Side-chain changes in a nanobody against a bacterial cupin domain

The target was a cupin domain-containing protein from Pseudomonadota, and the sequence used may be only one domain of it. The binding site spanned several strands, neighbouring loops and a short helix, mixing hydrophobic and charged side chains. All structures and effects on binding here were computed, so however plausible, they remain unmeasured predictions.

Target sequence: MIAPIPFDGPLPAPVEFRPPAERILGGDPVQRAWNLHASADGRFNSGIWEGAVGRWRVIFTESEFCHVLSGVIAVTGDDGSEHVFRAGDAFVSPAGFTGIWDVREPARKYYAVYE

Starting nanobody: QVQLQESGGGLVQAGGSLRLSCAASGGTISTLNMAWFRQAPGKAREFAAGIDRNGGSTDYEDSVKGRFTISRDNAKNTMYLQMNSLKPEDTAVYYCAASRSKKPISKGNVILYLYWGKGTQVTVSS

Predicted starting complex, target first:
């Protein structure tokens, strides 16, 4: 049955994940993800992400829409520019982005990824 | 939906070898990037090895390079991890995972992996 998928209902077990050790710059940035929807061709994925305090290097291969629900995420590009995102903020990390994510307060976001 | 099942784990002495298998059912792996993640006791899962959908590109965590070899056999709908020169720090539950992304293997973005097995224990004694 095809129907809307609310994100505020019961969640399945998350995947708990840590970035590769060589990318970790500080803290213990453990993450949890609930992939709640994937299109049949796999080009569109959406769900919930949570991140513990920590700082790590990111390499984004797909564009990712982020809507921050709580916490503080600072994102620094390789050009040195810094953007700080808090509850209610939304941003896109475009495909090809490289830089640093610095979760300064435990954070939660909705995400959507398009290939 | 694709379901993944790992096998081949067990107890092995340091310096030994194991071969893990990840068999898929409910769908084909031929359109999926595949990876092995591992989770040591008390820790979160970490990327170990990945292989793209056509088998042409692989990636490895630095600590396993040269010792682990990932491969796939799309005709058998199975992915493999050959683990040689095993060390006690390789002790972990090993999970196979799959992504529909057409991009290179991601080792840092967990949300791209949509399908996960239940894991197989590998224990390396000294």
């Amino acid at each position: 049955m095809i129907a809307p998928i609310p994100f505020d209902g019961p969640l399945p077990a998350p995947v708990e994940f840590r970035p590769p050790a060589e990318r970790i710059l500080g803290g213990d940035p453990v993450q949890r993800a609930w992939n709640l929807h994937a299109s049949a061709d796999g080009r569109f994925n959406s769900g919930i992400w949570e991140g513990a305090v920590g700082r790590w290097r990111v390499i984004f291969t797909e564009s990712e829409f982020c809507h921050v629900l709580s916490g503080v995420i600072a994102v620094t590009g390789d050009d040195g520019s810094e953007h700080v995102f808090r509850a209610g903020d939304a941003f896109v990390s475009p495909a090809g982005f490289t830089g640093i994510w610095d979760v300064r307060e435990p954070a939660r976001k909705y995400y959507a990824v398009y290939e | 939906q694709v379901q993944l099942q790992e096998s081949g784990g067990g107890l092995v002495q340091a310096g030994g070898s194991l071969r893990l298998s990840c068999a898929a059912s409910g769908g084909t792996i031929s359109t999926l990037n595949m990876a092995w993640f591992r989770q040591a006791p008390g820790k979160a899962r970490e990327f170990a090895a990945g292989i793209d959908r056509n088998g042409g590109s692989t990636d490895y965590e630095d600590s396993v390079k040269g010792r682990f070899t990932i491969s796939r056999d799309n005709a058998k709908n199975t992915m493999y991890l050959q683990m040689n020169s095993l060390k006690p720090e390789d002790t972990a539950v090993y999970y196979c995972a799959a992504s529909r992304s057409k991009k290179p293997i991601s080792k840092g973005n967990v949300i791209l992996y949509l399908y996960w097995g239940k894991g197989t224990q590998v224990t390396v004694s000294s």

Numbering runs sequentially along each chain, without an antibody scheme. In the starting model, nanobody framework residues F37, A44, R45 and E46 lay along the target's V15 to R18 strand region, while CDR3 reached from the target's P20 and E22 across to its A40 loop, E62 and E115. A script chose the replacements, all in the nanobody's CDR3, and each mutant was built from and compared with the best design so far, the incumbent.

The first mutant combined R100T and S101H and ranked worse. R100 had hydrogen-bonded to the backbone of target A40 and rested against D41 and G42, while S101 had hydrogen-bonded to target E62. The mutant had no reliable pose, and neither replacement could be blamed separately.

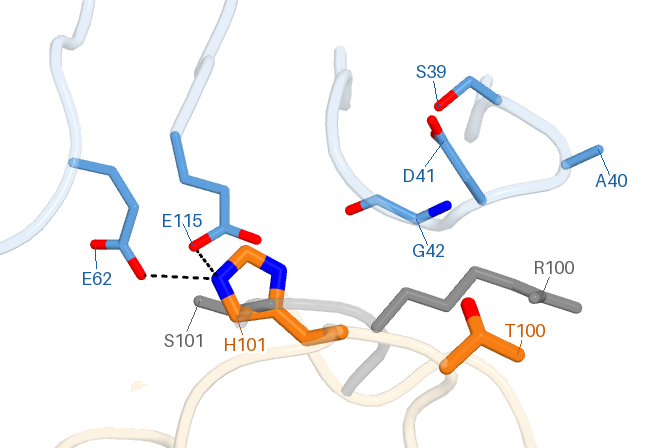
R100T and S101H near target A40, D41, G42 and E62, with old side chains gray, new ones orange and target residues blue. These views use one predicted model apiece and draw its polar contacts as dashes; some don't hold up in repeat predictions, and the text doesn't count them.

With V110I, predicted binding was reduced. V110 had sat against the target's hydrophobic V15 and F17. Isoleucine adds only a methylene group, yet the complex could not be modelled with confidence, and the old contacts did not explain why.

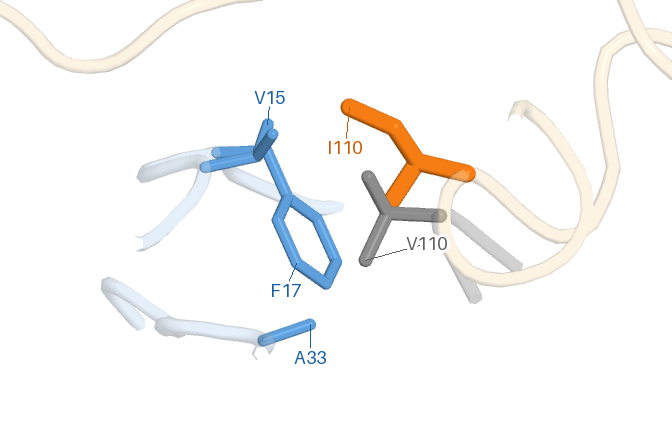
V110I beside target V15, F17 and A33.

I111H came out behind in the prediction. I111 had packed against target Y111 and V113, with a backbone hydrogen bond to N35. No dependable pose emerged, perhaps because a polar imidazole is a poor substitute for an aliphatic group on that hydrophobic patch.

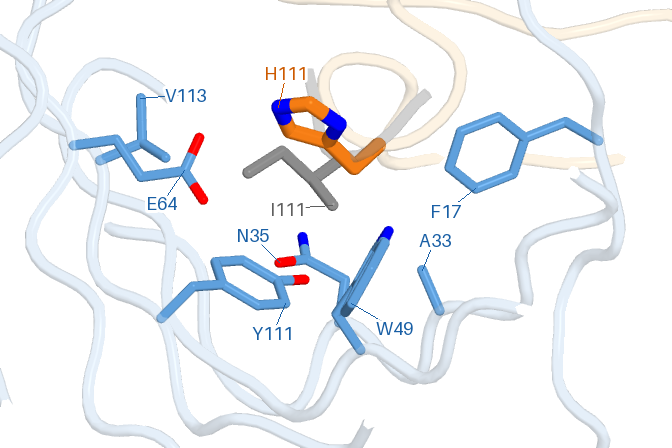
I111H with target N35, Y111 and V113.

L112Y was expected to reduce affinity. The leucine had leaned on target E62, and the tyrosine mutant could not be placed reliably. A longer, rigid ring may have been hard to accommodate there.

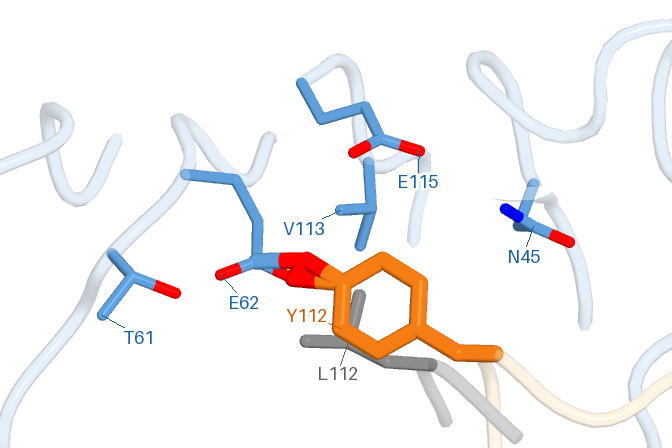
L112Y near target E62, V113 and E115.

V110F ranked better and became the incumbent. Where valine had touched target V15 and F17, phenylalanine kept F17 and reached Q31, R32 and A33. Nanobody N109 also gained contact with target F60, although I111 lost its backbone bond to target N35 and W116 left target V15. The flat ring probably covered this strand surface better than branched valine or isoleucine could.

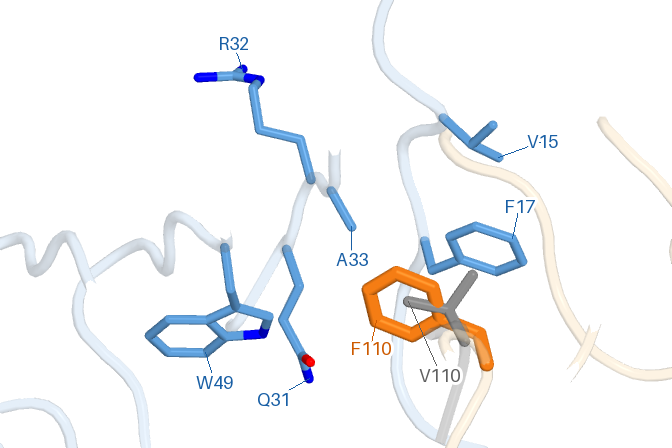
V110F among target V15, F17, Q31, R32 and A33.

On that new background, N109S was predicted to destabilize the complex greatly. N109 had lain against target F60, and the mutant's position on the target was uncertain. Serine is also polar but shorter, so it may have lacked the reach to meet the ring.

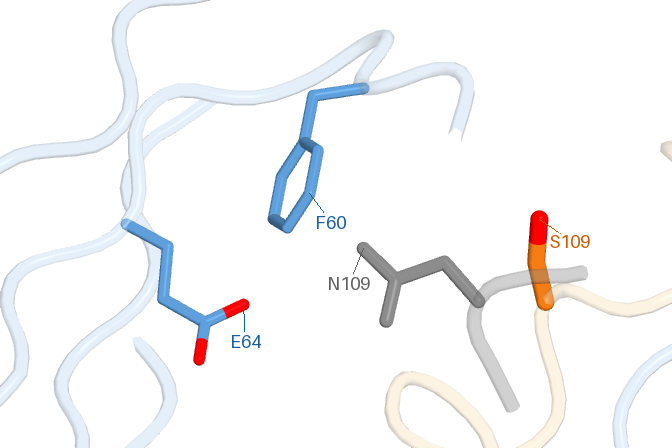
N109S with target F60 and E64.

R100T, this time alone, ranked far worse. The incumbent's arginine had packed against target D41 and G42, while threonine gave no trustworthy model. A short, branched side chain may suit this loop poorly, and the same replacement could have hurt the first mutant.

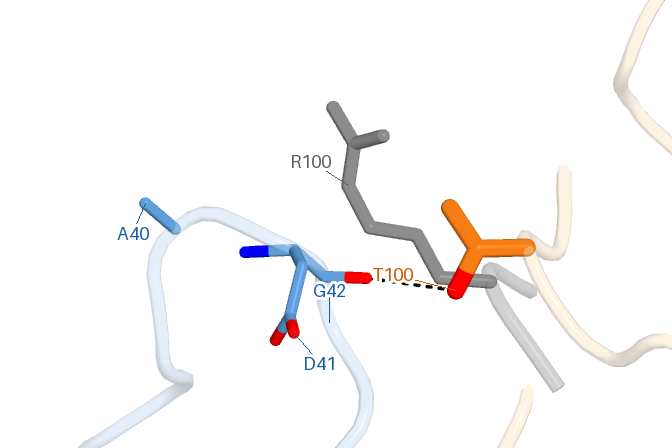
R100T beside target A40, D41 and G42.

Predicted binding was sharply reduced by G108W. The glycine had only grazed target P20 and R23, and no convincing pose was found with tryptophan. Light contact need not mean spare room: the indole may have been too bulky, or the loop may have needed glycine's backbone freedom.

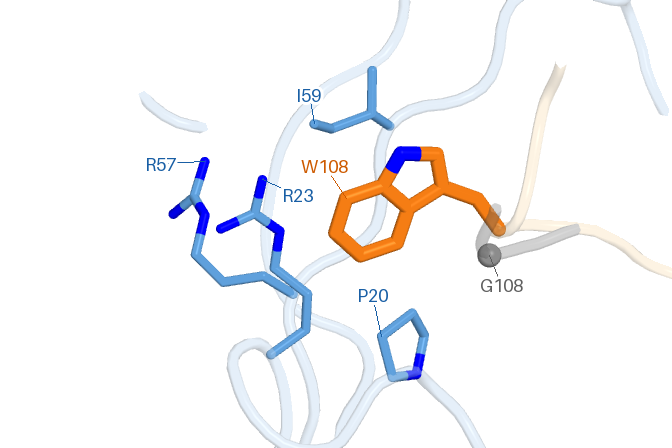
G108W near target P20, R23, R57 and I59.

R100Y together with F110I came out far behind in the prediction, with no settled pose. The pair removed both the arginine against target D41 and G42 and the ring against target F17 and Q31 to A33. Isoleucine had already fared poorly at 110, making it a suspect, but this mutant could not separate the effects.

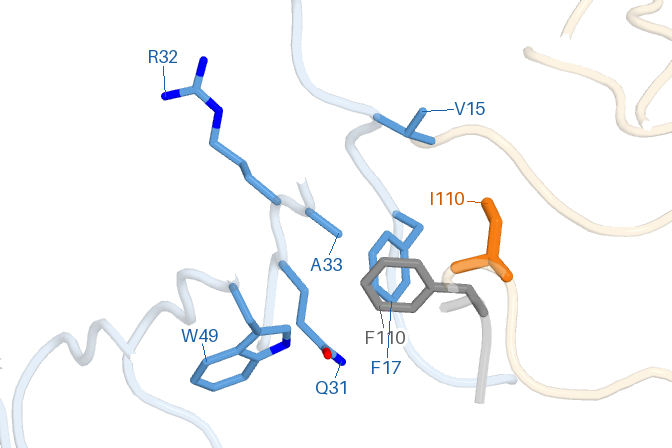
F110I with target F17, Q31, R32 and A33.

I111R was expected to reduce affinity greatly. The mutant could not be positioned with confidence once a charged group replaced the isoleucine against target Y111 and V113. Taken with the histidine result, this suggested that the position preferred a compact, nonpolar side chain.

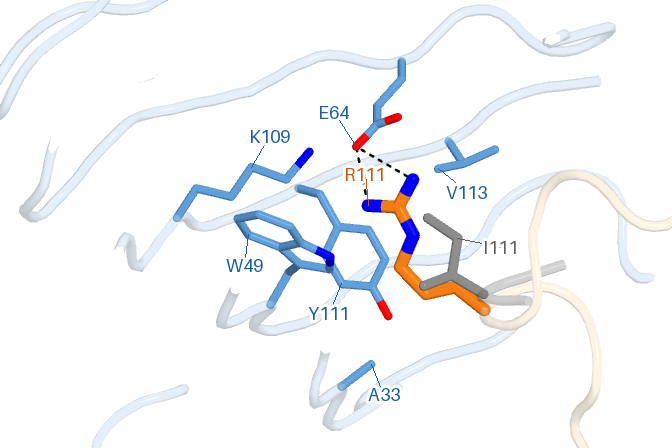
I111R near target E64, Y111 and V113.

The pair R100K and S106D improved predicted binding, and both were carried forward. K100 kept arginine's contacts with target D41 and G42 and restored the hydrogen bond to the A40 backbone. S106 had lacked a steady partner, whereas D106 formed a salt bridge with target R23. Elsewhere, nanobody L114 and W116 gained packing while A44, K107 and N109 lost some. Either new polar interaction could have helped, but neither replacement was tested alone.

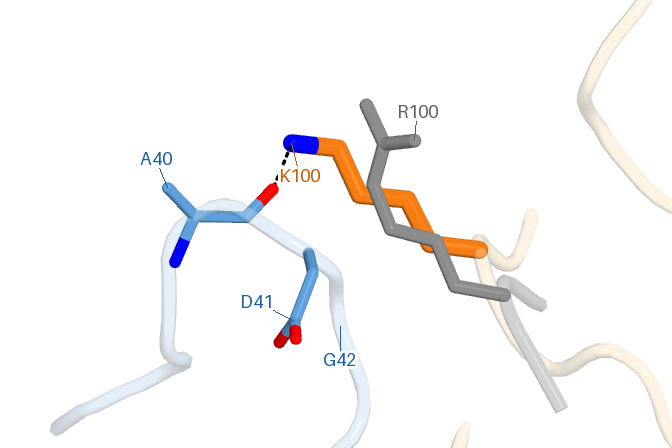
R100K beside target A40, D41 and G42.

S101R ranked far better and joined the incumbent. Serine had by then been hydrogen-bonded to target E115. Arginine packed against E115, formed salt bridges with it and E62, and hydrogen-bonded to T61. Framework A44 and R45 also gained contact along target V15 to R18, while K103, F110 and W116 each gave up some packing. A long, positive side chain able to bridge the neighbouring glutamates was the likely reason for the gain.

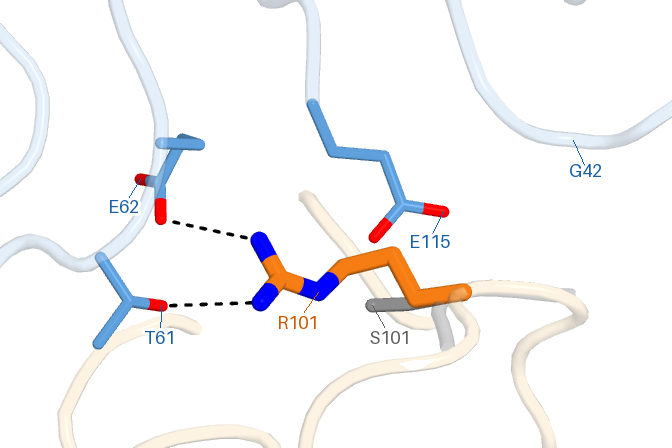
S101R with target T61, E62 and E115.

K100Y left predicted binding essentially unchanged, so lysine stayed. Tyrosine lost the hydrogen bond to target A40 and only brushed D41, G42 and E115. Neither that bond nor a positive charge at 100 seemed essential on this background. This also cast more suspicion on F110I in the earlier pair, although the incumbent had since changed.

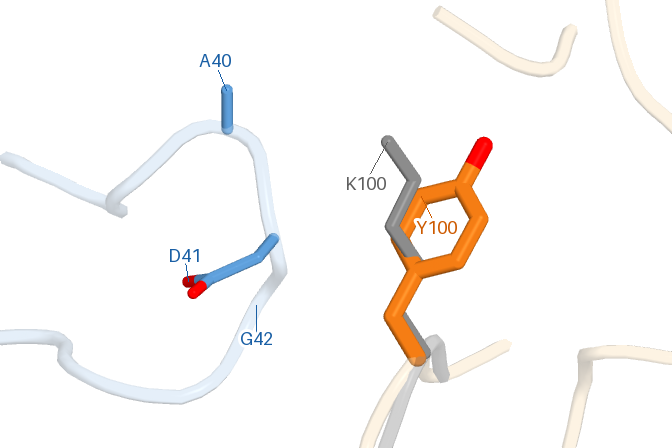
K100Y beside target A40, D41 and G42.

K107T with F110Q was predicted to destabilize the complex severely. K107 had packed against target P20 and R23 and paired with E22, while F110 had covered target F17, Q31 and A33. No credible pose remained. Exchanging an aromatic ring for a polar amide was a plausible cause, but the threonine could also have contributed.

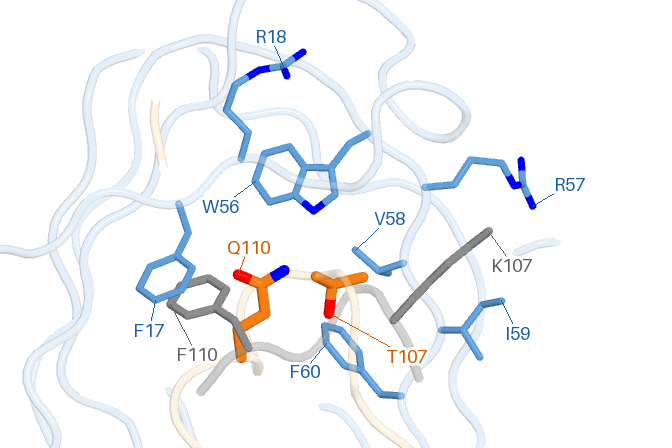
The K107T and F110Q mutant laid onto the earlier design's pose, with target F17, R18, I59 and F60 drawn.

R101D came out far behind in the prediction. Aspartate still touched target E62 and E115, but arginine's salt bridges gave way to like charges at close range, and the hydrogen bond to T61 disappeared. Nanobody R45 also lost its packing on target V15 and F17, and N109 its bond to the target I59 backbone. Repulsion was the natural inference, supporting the charge explanation for S101R.

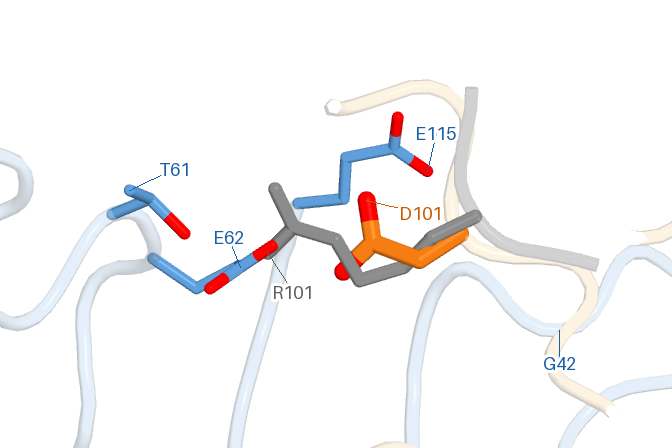
R101D with target T61, E62 and E115.

K107L ranked about the same and was not kept. Leucine made no lasting target contact, giving up lysine's salt bridge with E22 and packing on P20 and R23. New contacts from nanobody K103 to target E115 and from D106 to target T61 may have compensated, though N109 and L112 each lost an interaction. Lysine thus appeared dispensable, which pointed toward F110Q in the earlier pair without proving it.

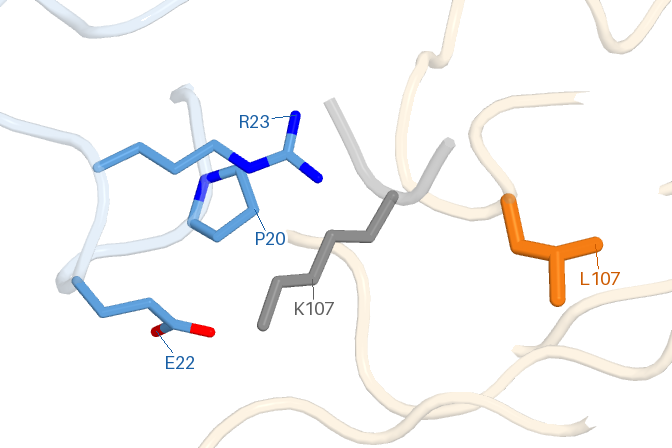
K107L near target P20, E22 and R23.

The best design overall carried R100K, S101R, S106D and V110F. It ranked far better than the start, and its interface was modelled with confidence.

Final nanobody: QVQLQESGGGLVQAGGSLRLSCAASGGTISTLNMAWFRQAPGKAREFAAGIDRNGGSTDYEDSVKGRFTISRDNAKNTMYLQMNSLKPEDTAVYYCAASKRKKPIDKGNFILYLYWGKGTQVTVSS

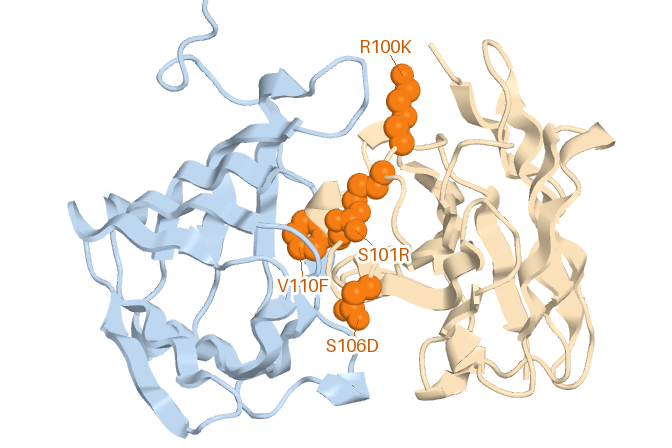
The whole final complex, with the target pale blue, the nanobody pale orange and side chains that differ from the start as orange spheres.

Overall, the predictions favored a long, positive side chain at nanobody position 101, between target E62 and E115, and an aromatic ring at 110, against target F17, Q31 and A33. They also favored keeping glycine at 108, asparagine at 109 by target F60, isoleucine at 111 against target Y111, and leucine at 112 by target E62 and V113. Aspartate at 106 complemented target R23, although its benefit was never separated from that of K100. The unedited framework supplied further contact, including backbone hydrogen bonds from R45 to target E16 and R18 and a salt bridge from E46 to target R18.

Positions 100 and 107 had some latitude, tolerating tyrosine and leucine respectively. The predictions argued against negative charge at 101, threonine at 100, serine at 109, isoleucine at 110, polar or charged groups at 111, and bulky aromatics at 108 or 112.